Mutational analysis of an antibody Fv designed against an AsnC/Lrp protein

The target was the transcription regulator AsnC/Lrp ligand binding domain-containing protein from unclassified Theionarchaea: MGFVAKCFENVHEILGIKIEPGAEEPIKKELKKFPEVAAVYVSLGEYDIIALLTIEDSRELADFVSEKVRTLKGVKDTTTTLIRK

The starting Fv, numbered sequentially along each chain, was: VH: QVQLVQSGAEVKKPGASVKVSCKASGYNFTKYVIHWVRQAPGQGLEWMGWIFPDSGRTNYTQMFQGRVTMTRDTSISTAYMEVSRLRSDDTAVYYCARDRSYKSPSYGLGVWGKGTTVTVSS VL: QSALTQPPSASGSPGQSVTISCTGTSSDVDDLDSISWYQQHPGKAPKLMIYEVSKRPSGVPDRFSGSKSGNTASLTVSGLQAEDEADYYCSSALDGGRYVFGGGTKLTVL

Predicted structure:
């Protein structure tokens, strides 16, 4: 299995983030430091940033998105996709 | 007033376990990660891991994986850190600490307990 | 070895300024935007003096200042006083809510 496979077994959500132009790197840097966040990618397509989240509880998820992500300067919108287990 | 109050000093033999408590007051315990940091005599600060009290999720430094267990009891706003299979080089002061803010990524440990001295000797 | 390197000691006379460096030695700490500084007197818990490179928590005197340039962060203590004699640690936030500490610098006031 290895270290990399073990890191992603705790992922429960994919968070798609739309941002203001030019905010990619500042937002990626902030997101990577949250304990709720396993990985962050600057993406091409529908979303500008994809974050992998490790949150099991739905109330904790709602609070994280509303209080910590949507409040970051340059974040325009978020879409949460739950990973079926 | 925000405080972290830690349990008293412990003396243990090699092979034993120790469990240190950290009681929080003056803030919403479930909103902030609790970090554990240790300091061997005459040495620097060493980050051990964190626990998020809301969910109980933890993250341990690789060196302590398999020997450290962090837990909490939200009904009494208390975090716990247990080190098993103690060795003499686990002798240290063990601190609990809280991030200065829960809305920002981890940018500094703003609140510290006074530390718990754990001595491991035969 | 820590990903943050500090000199083991620094010194200055009362009233002077001293700067303590903290150099990132790995890719995990190469931007230093999350550097914090802690003061620790013997037998006491660390105290947060600087966060986010240059910000002071309430109650920290303005003679403590922080900056960065390249992969090196600096803590400057101006107007040195005897009470500033302590150990000083830099620290950086890492991914996943983790922290790393520098090895510490013993500041002596001569």

All structures and outcomes here were computed predictions, not assay measurements.

The first design carried heavy K103S, replacing a lysine that only grazed target F34, E67 and K68. Versus the starting Fv, it was predicted to bind far worse and was dropped. No reliable complex emerged, which such slight contacts did not explain.

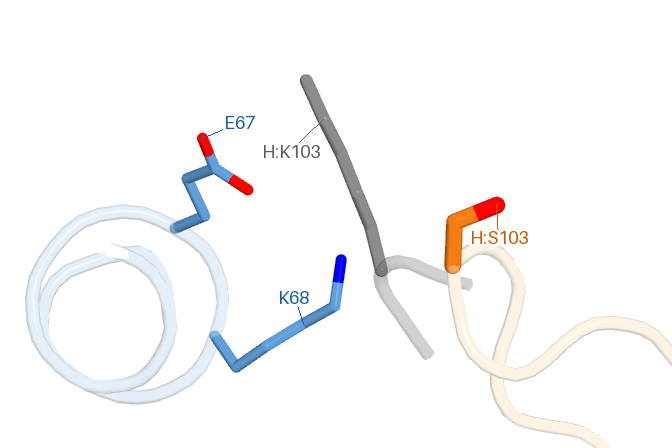
Heavy K103S near target E67 and K68, with the old side chain gray, the new one orange and target residues blue. The close-ups each come from a single predicted structure, whose polar contacts are dashed; the text follows the consensus of the predictions, so the two can differ.

The second design combined heavy F52I with light V53N/D95E/G96K. Heavy F52 had brushed target E36 and light V53 had no lasting contact, while light D95 and G96 held target K32 by a salt bridge and a backbone hydrogen bond, respectively. The set was expected to weaken binding greatly and was discarded. The binding mode became uncertain; placing a lysine beside target K32 may have caused repulsion.

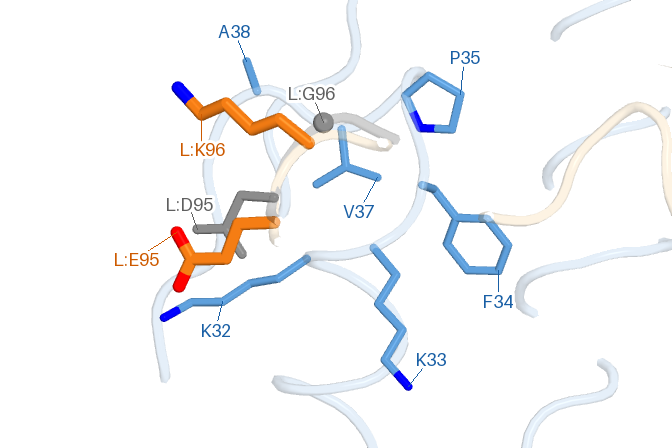
Light D95E/G96K beside target K32, K33 and P35.

Heavy D99P changed a CDR-H3 residue with no persistent target contact. Predicted potency stayed about level with the start, which was retained. The proline made no steady contact either, and the loop apparently tolerated its rigidity.

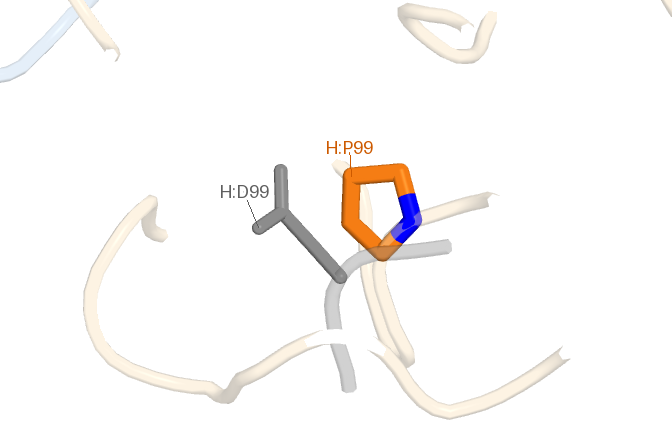
Heavy D99P, with no target residue close enough to draw.

Heavy Y102T/S104R/S106A came with light S34N. Heavy Y102 had rested against target K68, heavy S104 and light S34 had skimmed target F34 and K33, respectively, and heavy S106 had no steady partner. The design was modelled to bind far worse and was dropped. It gave no dependable pose; losing the aromatic packing was one possible cause.

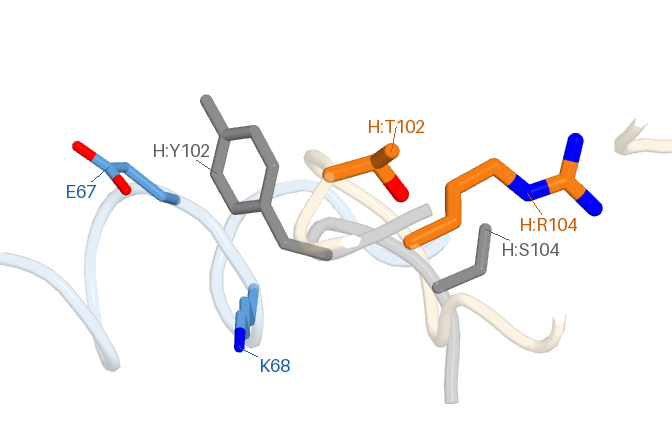
Heavy Y102T/S104R near target E67 and K68.

In heavy V33Y/D54Y/D99P/K103S, the original valine had packed against target P35, and heavy D54 had faced the like charge of target E60; the other two made little or no contact. The prediction was for much stronger binding, and this became the best design so far. Heavy Y33 covered target P35 and E36, hydrogen bonding to the latter, while heavy Y54 lay against target D57 and E60, hydrogen bonding to the former. Heavy S104 also gained a hydrogen bond to target E30. Relieved repulsion and broader packing plausibly helped, although neither tyrosine was tested alone.

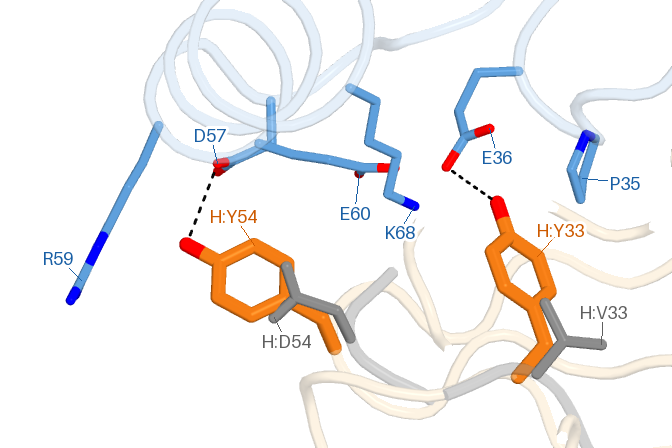
Heavy V33Y/D54Y with target P35, E36, D57 and E60.

Heavy R57G/S103E and light D31L/R98Q were added to this background. Heavy R57 and light D31 had formed salt bridges with target E60 and K29, respectively; heavy S103 grazed target F34, and light R98 had no steady partner. Predicted potency fell sharply, and the set was rejected. Both bridges vanished and the new glutamate lay near acidic target E67, any of which could have contributed.

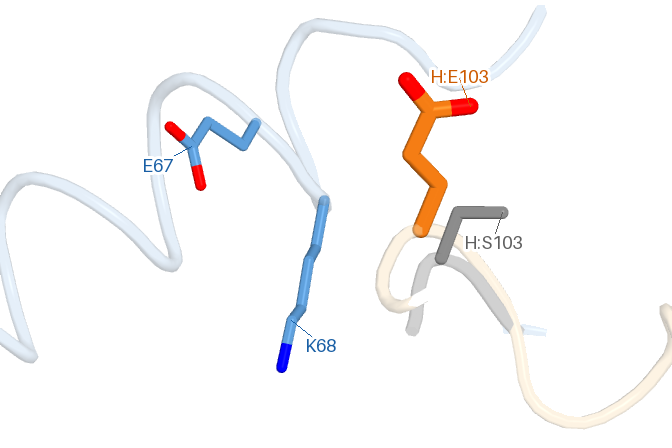
Heavy S103E near target E67 and K68.

Heavy Y33I/F52Y/Y54F with light G96L replaced both hydrogen-bonding tyrosines, a phenylalanine now lying against target E60, and the glycine bonded to target K32. Versus the best design so far, it was predicted to bind worse and was not kept. Heavy Y52 gained a hydrogen bond to target E60 and the light-chain backbone bond survived, but the bonds to target E36 and D57 disappeared, probably outweighing that gain.

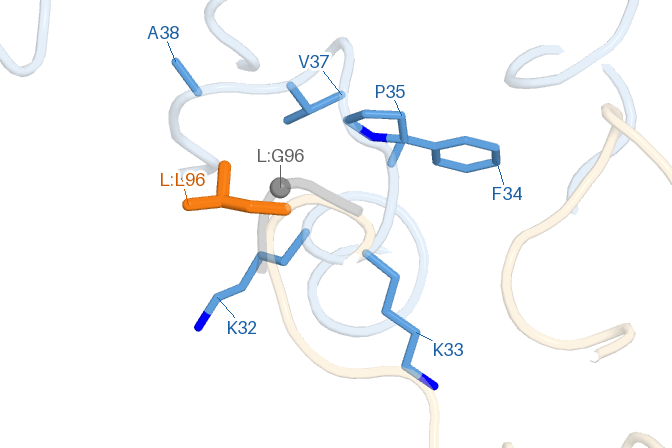
Light G96L beside target K32, K33 and P35.

Heavy F52K alone exchanged the ring against target E60 for a positive charge. It was expected to weaken binding and was dropped. The lysine formed a salt bridge with target E60, but heavy R57 lost its own and turned toward target E56 and N10, suggesting competition for one carboxylate.

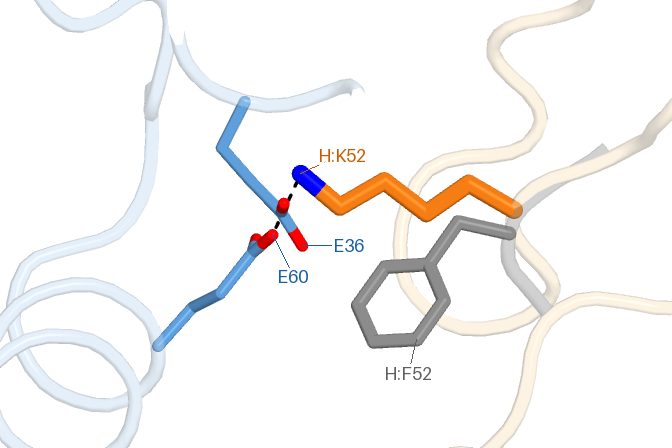
Heavy F52K with target E36 and E60.

Heavy Y54F/R57H/Y102G and light S34L altered, in order, the hydrogen bond partner of target D57, the salt bridge partner of E60, a ring grazing E67 and K68, and a serine against K33. Modelled potency was far lower, and the design was discarded. No credible complex was obtained, perhaps because several polar anchors were removed together.

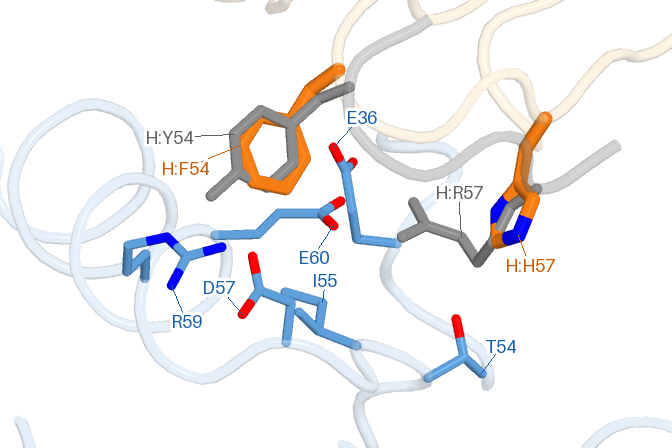
Heavy Y54F/R57H near target D57, R59 and E60.

Heavy Y107E replaced a CDR-H3 tyrosine without lasting target contact. It was predicted to bind better and was carried forward. The glutamate also lacked a steady partner, but heavy Y102 gained a hydrogen bond to target E67, suggesting an indirect effect on the loop.

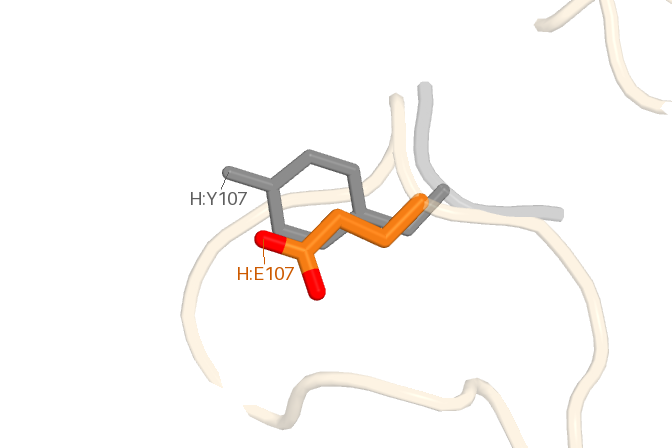
Heavy Y107E, with no target residue near enough to show.

Heavy F52Y/Y54W/S104R and light D95F changed residues that had engaged target E60, D57, E30 and K32, respectively. Binding was expected to remain about the same, and the set was not adopted. Heavy W54 kept the hydrogen bond to target D57, heavy R104 reached target K68, T71 and L72, and light F95 packed against target K32 while light D30 took over the salt bridge. Heavy Y102 lost its hold on target E67 and K68, so gains and losses may have cancelled.

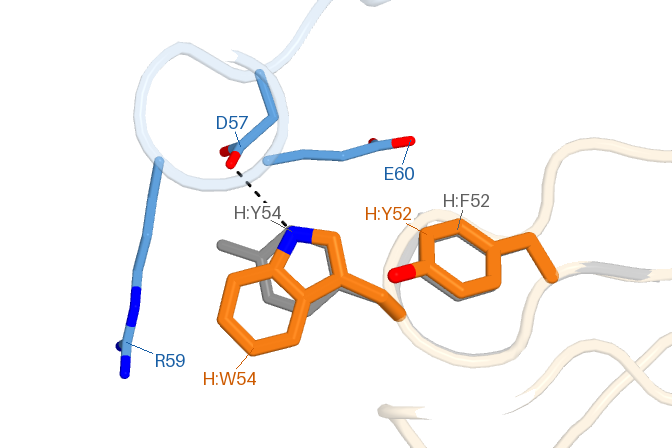
Heavy F52Y/Y54W with target D57, R59 and E60.

In heavy N28T/F52S/P53A with light I35L, only the phenylalanine had made steady contact, against target E60. Predicted potency rose, making this the best design so far. Heavy S52 scarcely reached that glutamate, while heavy P105 regained packing against target E30. The loops may have settled differently, but no single mutation could be credited.

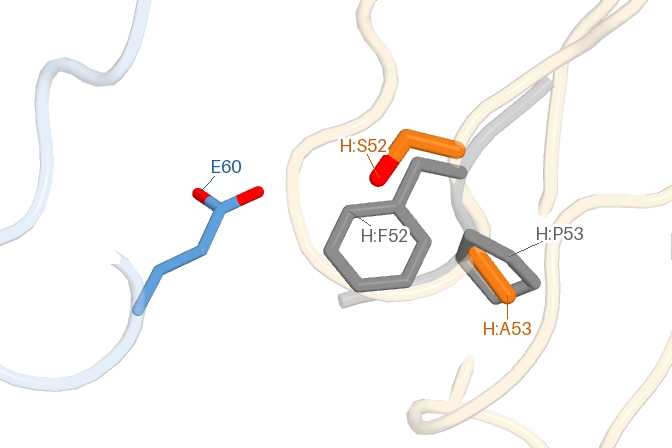
Heavy F52S/P53A near target E60.

Heavy Y33F/S55P/S103A with light S34D altered the tyrosine bonded to target E36 and three serines with only glancing contacts. The design was computed to bind far worse and was rejected. Light D34 gained a salt bridge to target K33, but the E36 hydrogen bond was lost, as was packing by heavy Y54 and P105 against target E60 and E30. Those losses probably dominated.

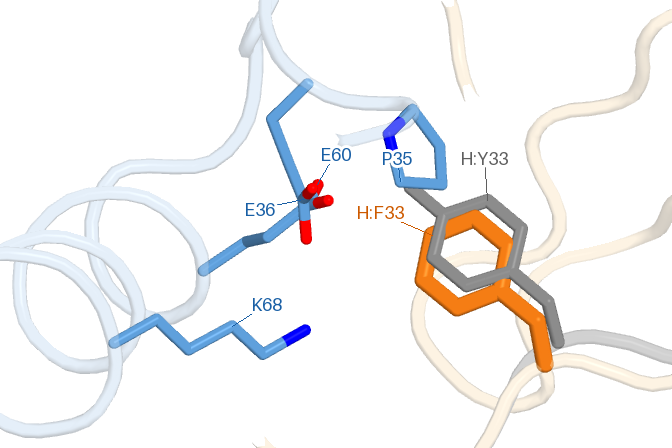
Heavy Y33F with target P35 and E36.

Heavy S52P/Y54A/P105E came with light L94V. Heavy Y54 had engaged target D57 and E60, and heavy P105 had nestled against target E30, K33 and F34; the others made marginal contact. Much weaker binding was expected, and the set was dropped. The Fv could not be placed reliably, possibly because the tyrosine ring was gone and a carboxylate now faced target E30.

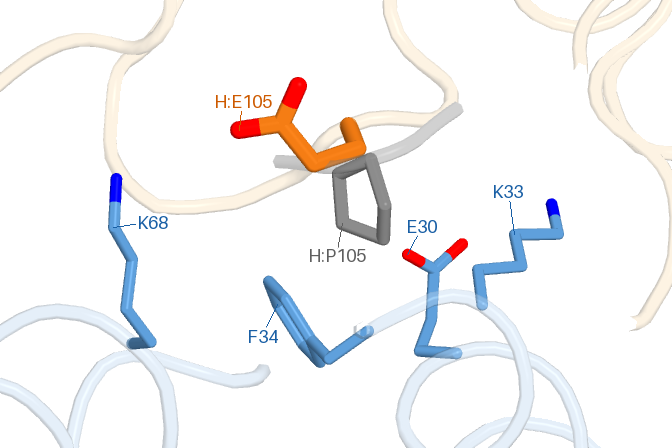
Heavy P105E near target E30, K33 and F34.

Light D31N neutralized the aspartate paired with target K29. Predicted potency was about equal, and the aspartate was retained. The asparagine only brushed that lysine, while light A93 gained packing against target K33, so the bridge appeared dispensable or easily offset.

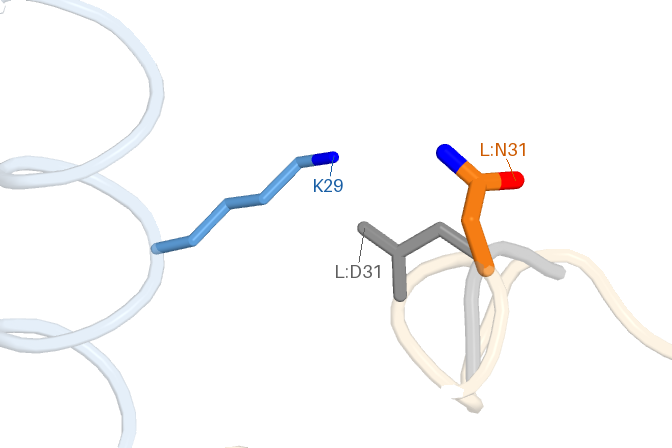
Light D31N beside target K29.

Heavy Y33V/S52L/S103K with light G96N replaced the tyrosine on target P35 and E36, two lightly touching serines, and the glycine bonded to target K32. It was predicted to bind about equally well and was not kept. Heavy L52 now covered target P35 and E36, and light N96 added hydrogen bonds to the backbone of target P35 and V37. These may have offset the bonds lost from heavy positions 33 and 102.

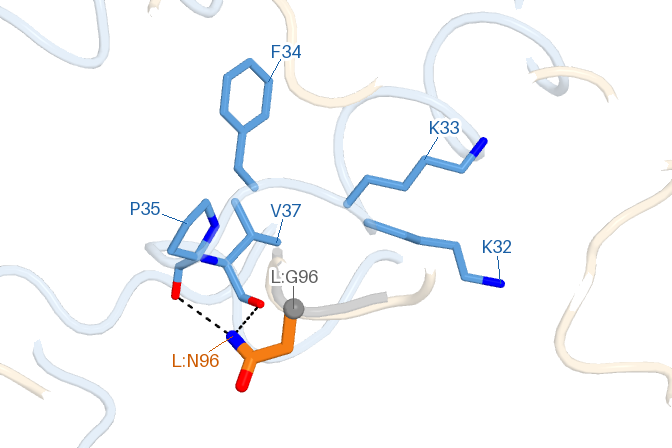
Light G96N with target K32, P35 and V37.

The best design overall, predicted to bind far better than the start, carried heavy N28T/V33Y/F52S/P53A/D54Y/D99P/K103S/Y107E and light I35L: VH: QVQLVQSGAEVKKPGASVKVSCKASGYTFTKYYIHWVRQAPGQGLEWMGWISAYSGRTNYTQMFQGRVTMTRDTSISTAYMEVSRLRSDDTAVYYCARPRSYSSPSEGLGVWGKGTTVTVSS VL: QSALTQPPSASGSPGQSVTISCTGTSSDVDDLDSLSWYQQHPGKAPKLMIYEVSKRPSGVPDRFSGSKSGNTASLTVSGLQAEDEADYYCSSALDGGRYVFGGGTKLTVL

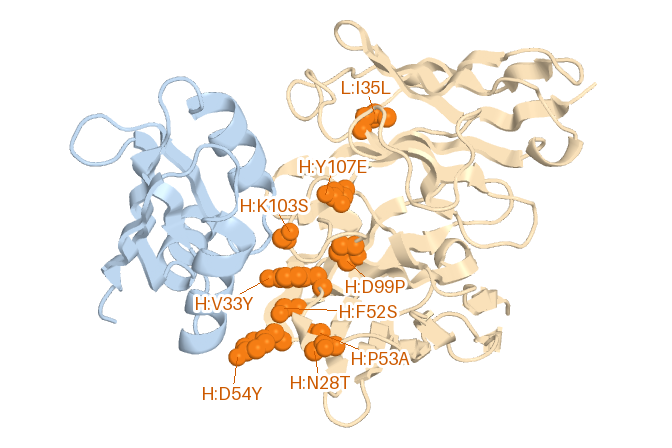
The final complex, with the target pale blue, the binder pale orange and mutated side chains as orange spheres.

The predictions favored aromatic hydrogen bond donors against the target's acidic residues: heavy Y33 at P35 and E36, heavy Y54 at D57 and E60, and heavy Y102 at E67 and K68. Around them, heavy R57 paired with target E60, heavy W50 and P105 supplied nonpolar packing, and heavy S104 and S106 offered hydroxyls to target E30. The light chain met the target's lysines through D31, D95 and the backbone of G96 and G97, although either aspartate could be replaced in some setting.

Designs fared worse in prediction with an acid at heavy 54 or 105, a competing lysine at heavy 52, or uncompensated loss of the hydrogen bonds from heavy 33 and 54. Most of these preferences were inferred from combined mutations, and context mattered: heavy K103S was strongly disfavored alone yet remained in the best design.